The target is a MoaD/ThiS family protein from Actinomycetota.

Target sequence: MRVEIKPLYPLNKRVEGGWREFPEGSTPREILEALGFSPPEIREMRVAVDGALVDMDLPVNEGTTLVLMATLAGG

Starting nanobody, numbered sequentially along the chain: QVQLVESGGGSVQAGGSLRLSCAASGNTSSLLRVGWFRQGPGKEREGVASISISSGKAYYTDSVKGRFTISQDNAKNTIYLQMNSLKPEDTAMYFCAGLVSYYGYYSYGGSSQYWGRGTQVTVSS

This is the structural model for those sequences.
């Protein structure tokens, strides 16, 4: 399935945005691990689709844009 | 690195069965999910099924649900695709792909996926 990755600052310094292909049924958590983020780092991240936060463990749909965000420092 | 090798393709009559294998080697502890894709003549590549390596939870596209079963054999680092009730429209080159976790790697537009070379499945009416 094709999914667009849209990392917001400062995550865009680690991951180049754009369309990527993933196995059907891939979850946001798996996609983030595949992008090189560790489990502790993922705990400090959020993913949004259409302006709403998503469940990190449910499958992503074909053609979706995942907006990747870091939580606030000190959070 | 992960290497993937498909096997089990062939020719079969409609209604028949085939079992595809995807043997993984190398740094298999980095595998997150293994999926099967297919590309038929004159068609775009499409996903078929996948399995989470950690949970064993399977996912199927609607076109194969109820007919295909994906499974893993952890002892052999092998993922199977059992294809039953095959139809001529299932005719395609079938590819195994692995989604991997990689820490410390930086890649300009790079892939966190590893692909096999494919195995041909032909279903005659």
């Amino acid at each position: 399935m094709r999914v667009e990755i849209k990392p917001l600052y400062p995550l865009n310094k680690r991951v180049e945005g754009g369309w990527r292909e993933f196995p059907e049924g891939s979850t946001p958590r798996e996609i983030l691990e595949a992008l090189g983020f560790s489990p502790p780092e993922i705990r400090e991240m959020r993913v949004a689709v259409d302006g709403a936060l998503v469940d990190m463990d449910l499958p992503v749909n074909e053609g979706t844009t995942l907006v990747l965000m870091a939580t606030l420092a000190g959070g | 690195q992960v290497q993937l090798v498909e096997s089990g393709g062939g020719s079969v009559q409609a209604g028949g069965s085939l079992r595809l294998s995807c043997a993984a080697s190398g740094n298999t502890s980095s595998l997150l999910r293994v999926g099967w894709f297919r590309q038929g003549p004159g068609k775009e590549r499409e996903g078929v099924a996948s399995i989470s390596i950690s949970s064993g939870k399977a996912y199927y596209t609607d076109s194969v649900k109820g007919r295909f079963t994906i499974s893993q054999d952890n002892a052999k680092n092998t993922i199977y695709l059992q294809m039953n009730s095959l139809k001529p429209e299932d005719t395609a080159m079938y590819f195994c792909a692995g989604l991997v976790s990689y820490y410390g790697y930086y890649s300009y537009g790079g892939s966190s996926q590893y692909w096999g070379r494919g195995t041909q499945v032909t279903v005659s009416s």

All structures and binding effects described here are computed, not measured.

In the binder's CDR3, S101 only grazes the target's helical residues E33 and A34. Hypothetically, would S101A make binding worse or better? Neither, by prediction. A101 packs against target E33, and binder Q113 picks up target P23, but the serine hydroxyl seems to matter little. The starting design remains the incumbent, the best so far.

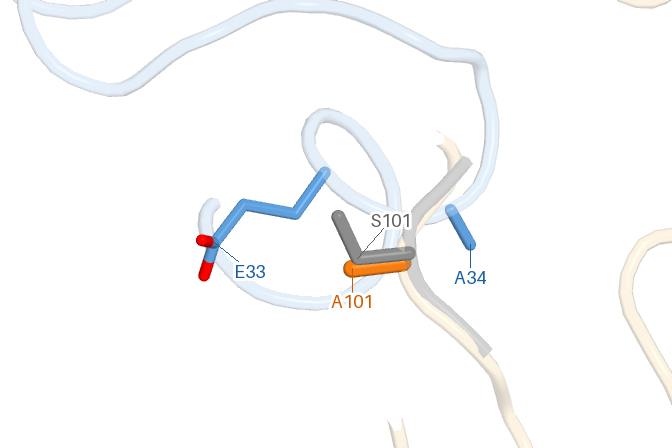
S101A beside target E33 and A34, with the old side chain gray, the new one orange and target residues blue. Throughout, dashed lines are the polar contacts of just the one model drawn; the text goes by what most predictions agree on, which may be fewer bonds.

In CDR2, S50 hydrogen-bonds to the backbone of target E24, while Y59 rests on target E24, G25 and P59. Weaker or stronger: the binder with S50A+Y59L? Much weaker, as modelled, with no reliable pose. Removing a hydroxyl and an aromatic ring together probably loosens the hold on this target loop, though their shares cannot be separated.

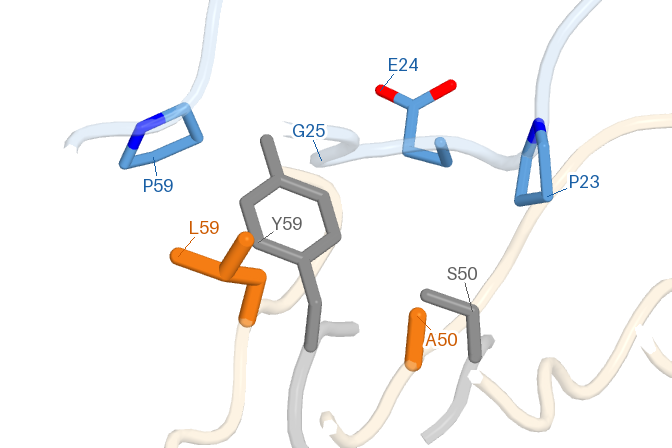
S50A+Y59L near target P23, E24, G25 and P59.

Y102 of CDR3 brushes target E33, A34 and G36, and S111 has no lasting contact. Would ordering Y102S+S111H give us a better binder? Yes, a better one is expected, and it becomes the incumbent. S102 forms a backbone-to-backbone hydrogen bond with target E33 and also bonds to the backbone of A34 and G36, while H111 finds no steady partner. A small polar residue may fit the helix end better than tyrosine, but this candidate tests neither replacement alone.

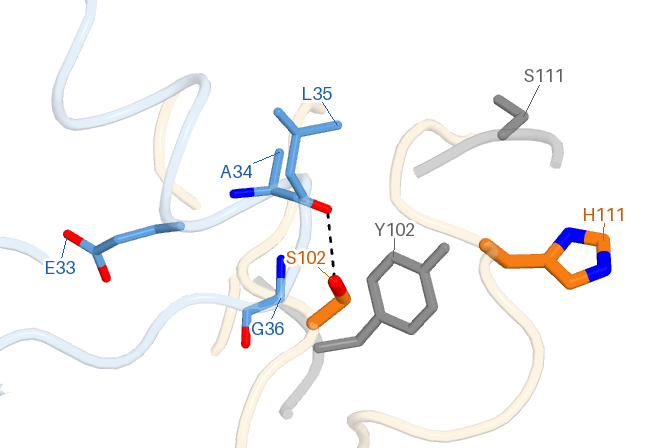
Y102S+S111H with target E33, A34, L35 and G36.

Also in CDR3, L99 packs against target F22, P23, E30 and A34, and Q113 hydrogen-bonds to the backbone of target E21. Is binding preserved in the L99V+Q113Y variant? No, it is predicted to fall. V99 keeps only F22 and P23, apparently too short to reach the helix, and Y113 merely skims E21. Either loss could be responsible.

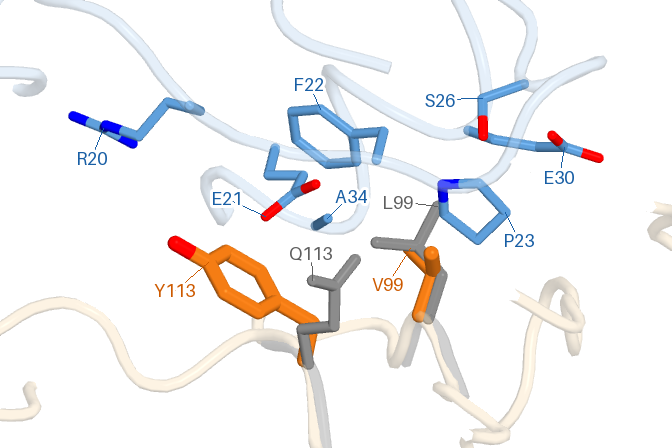
L99V+Q113Y among target R20, E21, F22, P23, S26, E30 and A34.

With S102 now beside it, binder S101 still grazes target E33 and A34. Does S101A leave binding intact here? Yes, computed binding is essentially untouched. Alanine makes the same faint contacts, and the incumbent stays.

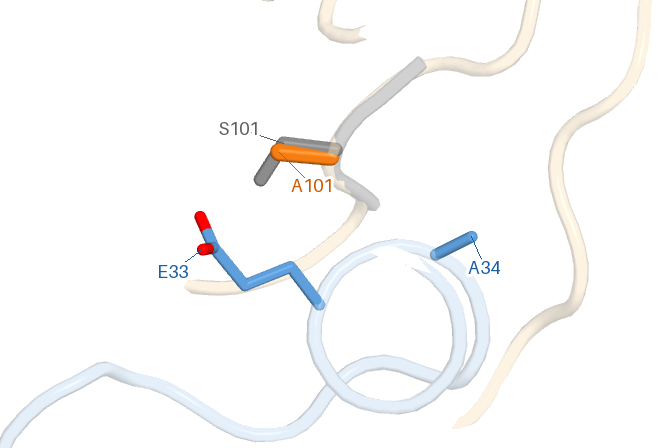
S101A next to target E33 and A34.

Y108, further along CDR3, has no steady hold on the target. Does Y108S enhance binding? No, predicted binding is about the same. Serine makes no lasting contact either, so the ring appears dispensable in this pose.

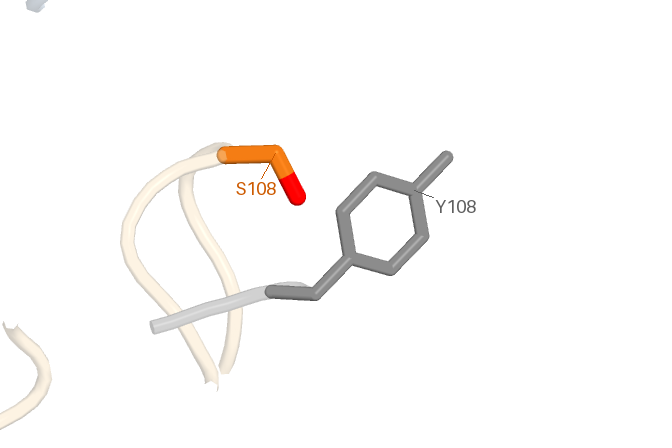
Y108S, with the old binder laid onto the new pose and no target residue close enough to draw.

Y105 of CDR3 likewise lacks a regular partner. Would Y105S, hypothetically, make binding worse or better? Neither, according to the model. S105 gains no partner, and although binder Y103 loses its packing against target E33, that seems to cost little.

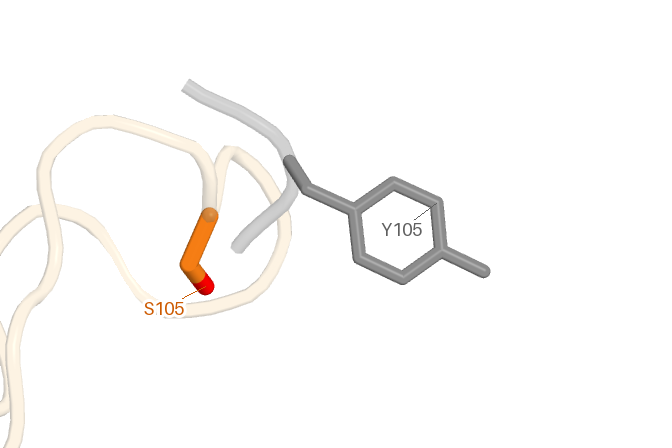
Y105S, with the old binder superimposed on the new pose and no target residue within drawing range.

V100 and S101 of CDR3 both lie at the fringe of target E33 and A34. Weaker or stronger with V100Y+S101A? Neither, in the prediction. Both new residues remain at the fringe, so the added aromatic bulk evidently finds little to pack against. The incumbent is unchanged.

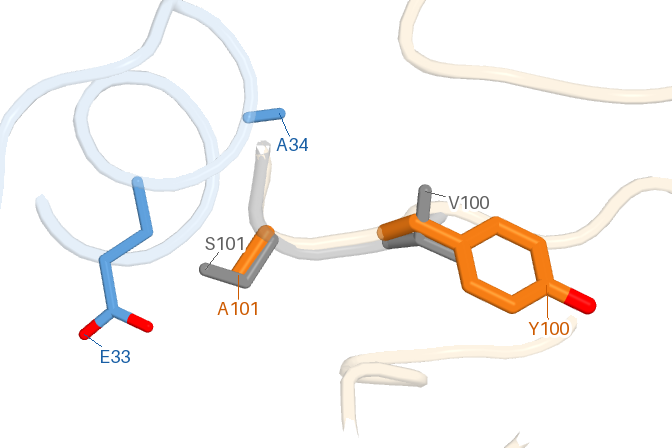
V100Y+S101A alongside target E33 and A34.

Binder S50 bonds to the backbone of target E24, and Y103 of CDR3 lies across target E33, G36, F37, S38 and P39. Would ordering S50D+Y103E get us a better binder? No, a far worse one is predicted, and no convincing pose emerges. Both replacements bring negative charge near target glutamates, and one removes a broad packing surface. Repulsion and lost packing are both plausible causes.

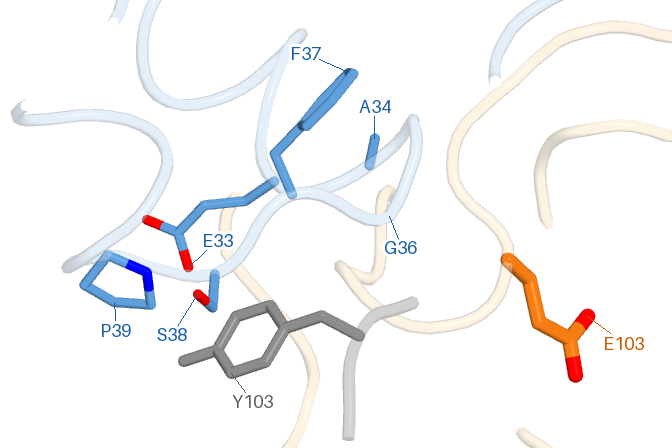
Y103E with target E33, A34, G36, F37, S38 and P39, the variant laid onto the earlier design's pose.

R33 of CDR1 packs on target P23, G25, S26 and E30, bonding to the G25 backbone and forming a salt bridge with E30. Binder S102 bonds to the backbone of target E33, A34 and G36. Is binding preserved with R33H+S102N? No, modelled binding drops sharply, and the pose is uncertain. Histidine is shorter than arginine and mostly uncharged, so it probably cannot keep the salt bridge, while asparagine may crowd the helix end.

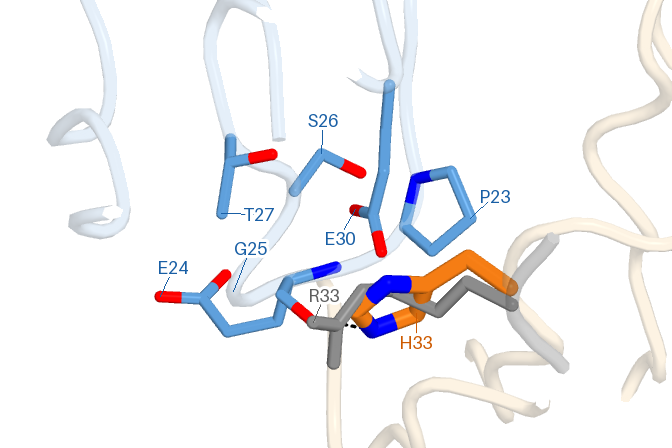
R33H near target P23, E24, G25, S26, T27 and E30.

Back at binder S101, contact with target E33 and A34 is still light. Does S101P leave binding intact? Yes, and it is predicted to improve it, making this candidate the incumbent. P101 packs on target E33. Binder Y103 gains a hydrogen bond to target E33, binder F37 meets target F22, and binder Y106 reaches target R14, while Y103 lets go of target G36 and binder S112 loses its packing on target A34. Since alanine made no difference, proline may help by restricting the backbone and holding CDR3 in a favorable shape.

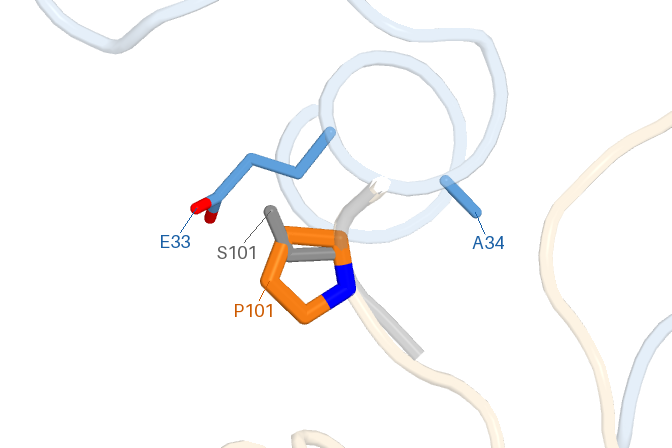
S101P beside target E33 and A34.

L32 of CDR1 rests against target E30 and E33, and G104 of CDR3 just reaches target G36. Does L32Y+G104V enhance binding? No, expected binding is greatly reduced, without a dependable pose. Tyrosine may be too bulky against the helix, or valine may forbid a backbone turn that glycine allows.

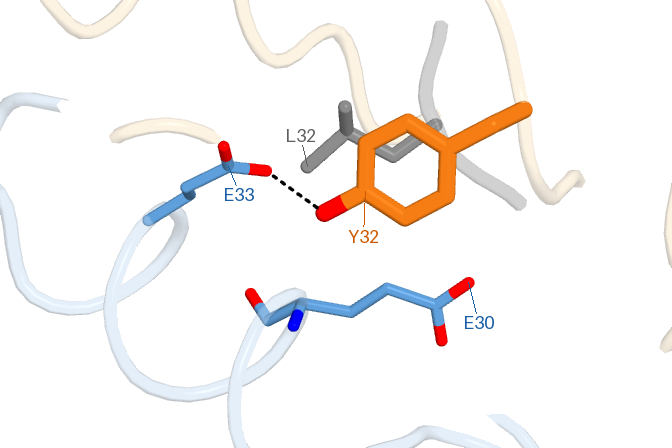
L32Y facing target E30 and E33.

In the incumbent, binder Y108 grazes target E16, while H111 now bonds to the backbone of target E21 and packs on E21, F22 and A34. Hypothetically, would Y108S+H111S make binding worse or better? Worse, by prediction. S108 still grazes E16, and S111 keeps the hydrogen bond but none of the packing. Binder F37 loses target F22, and binder S112 trades a backbone bond with target A34 for packing. The missing histidine ring is a likely cause, though both residues change together.

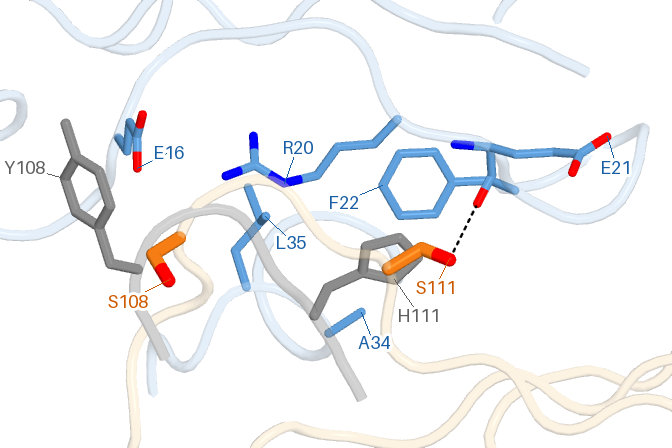
Y108S+H111S with target E16, R20, E21, F22, A34 and L35.

Binder L99 spans target F22, P23, E30 and A34, and P101 sits on target E33. Weaker or stronger with L99Y+P101L? Far weaker, as computed, with no trustworthy pose. Tyrosine may overfill the space leucine occupies, and removing proline may relax the loop. Neither effect is isolated.

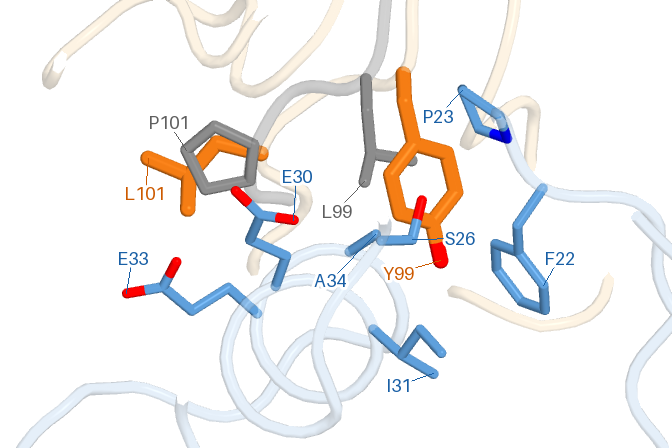
L99Y+P101L among target F22, P23, S26, E30, I31, E33 and A34.

Consider again binder S50 and its bond to the target E24 backbone. Would ordering S50N alone give us a better binder? No, the prediction is a much worse one. N50 keeps the bond, but the pose shifts. Binder F37 loses target E21 and F22, binder L32 slides from target E30 toward A34, and binder S52 bonds to E30. The site seems to need a partner that is both small and polar, which also fits the poor showing of the candidates carrying alanine and aspartate.

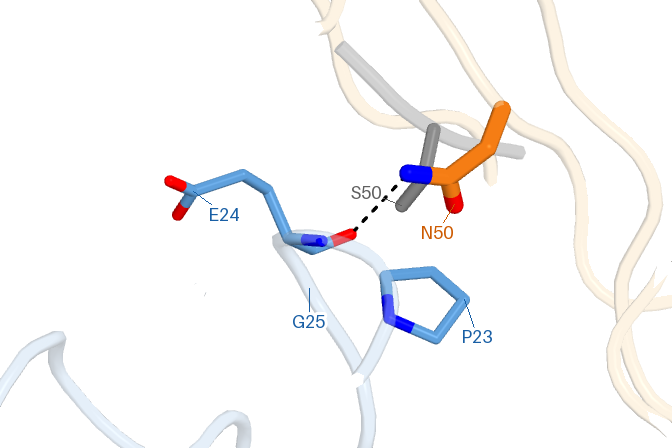
S50N by target P23, E24 and G25.

Binder H111 bonds to the target E21 backbone and packs on E21, F22 and A34. Is binding preserved with H111S by itself? No, it is predicted to decline. S111 has no steady contact. Binder S112 gains packing on target A34, but binder R33 loses packing on target E30, Y106 leaves target R14, and G110 loses its backbone bond to target R20. Histidine therefore contributes in this design, perhaps by bracing CDR3 between the target's strand and helix.

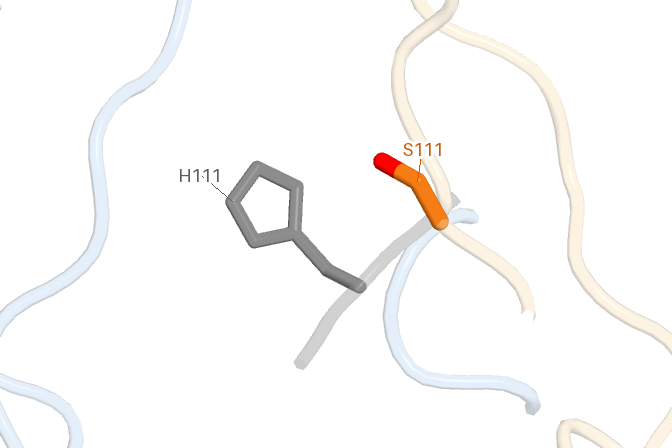
H111S, with the old binder overlaid on the new pose and no target residue near enough to show.

Binder Q113 hydrogen-bonds to the backbone of target E21. Does Q113L leave binding intact? Yes, and modelled binding improves, so this candidate takes over as incumbent. L113 packs on target E21 and P23, and binder S112 packs on target A34. That apparently outweighs the loss of the glutamine's bond, of bonds from binder G110 and H111 to target R20 and E21, and of binder F37's contact with target F22. Leucine probably suits the nonpolar proline ring and glutamate stem, a fit that tyrosine did not find.

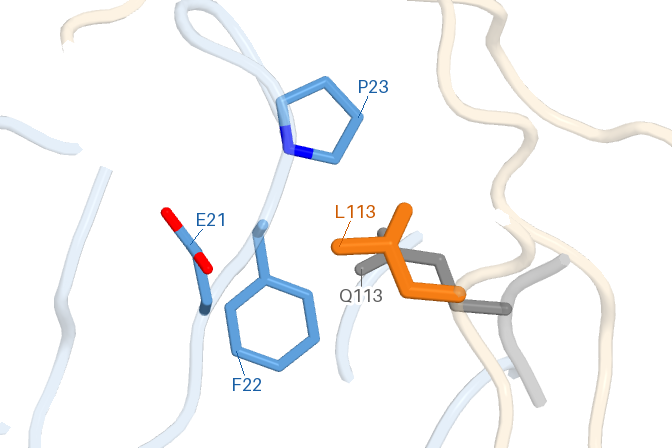
Q113L against target E21, F22 and P23.

Binder Y108 now hydrogen-bonds to target R14 and packs on R14 and G36. Does Y108S enhance binding in this setting? No, computed binding is essentially unaltered. S108 has no steady contact. Binder L32 and L99 lose target E30 and P101 loses target E33, while L32 gains packing and S102 a backbone bond at target A34. The contacts do not explain why so much rearrangement costs so little. The incumbent keeps its tyrosine.

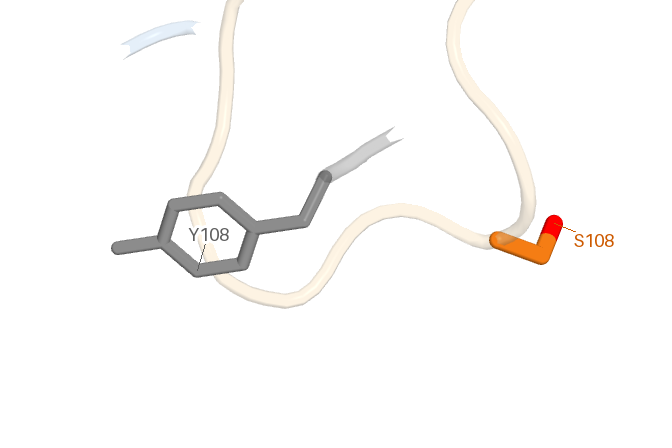
Y108S, with the old binder placed on the new pose and no target residue close enough to appear.

The best design carries S101P+Y102S+S111H+Q113L. It has a confidently modelled interface and is predicted to bind far better than the start.

Final sequence: QVQLVESGGGSVQAGGSLRLSCAASGNTSSLLRVGWFRQGPGKEREGVASISISSGKAYYTDSVKGRFTISQDNAKNTIYLQMNSLKPEDTAMYFCAGLVPSYGYYSYGGHSLYWGRGTQVTVSS

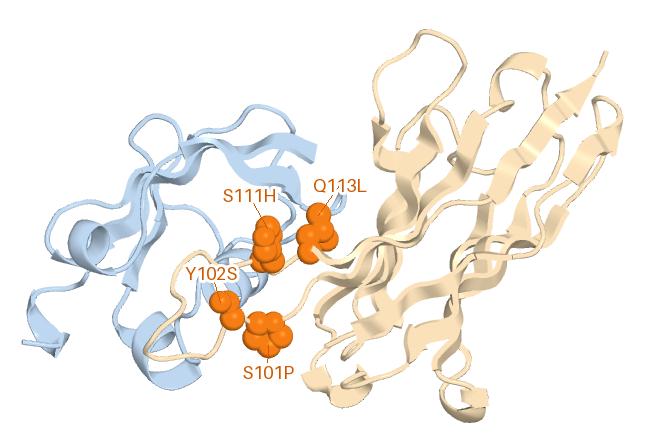
The whole final complex, with the target pale blue, the binder pale orange and side chains that differ from the start as orange spheres.

What does this target want? The predictions favor a binder that grips both the E21 to S26 segment and the surface from E30 to P39. On the first, they favor a small hydroxyl at binder position 50 and leucine at 113, with binder F37 and Y59 packing and R45 forming a salt bridge to target E21. Binder R33 and L99 link the two surfaces through charge and midsized nonpolar packing. On the second, they favor binder L32, a rigid P101, a small polar S102 and an aromatic Y103. Histidine at 111 is preferred to serine, though it has no steady contact in the final pose.

Binder positions 100, 105 and 108 look tolerant. The predictions argue against asparagine at 50 and, less certainly because these replacements come in pairs, against acidic residues near the target's glutamates, losing R33 or Y59, resizing L99, and adding bulk at 32, 102 or 104.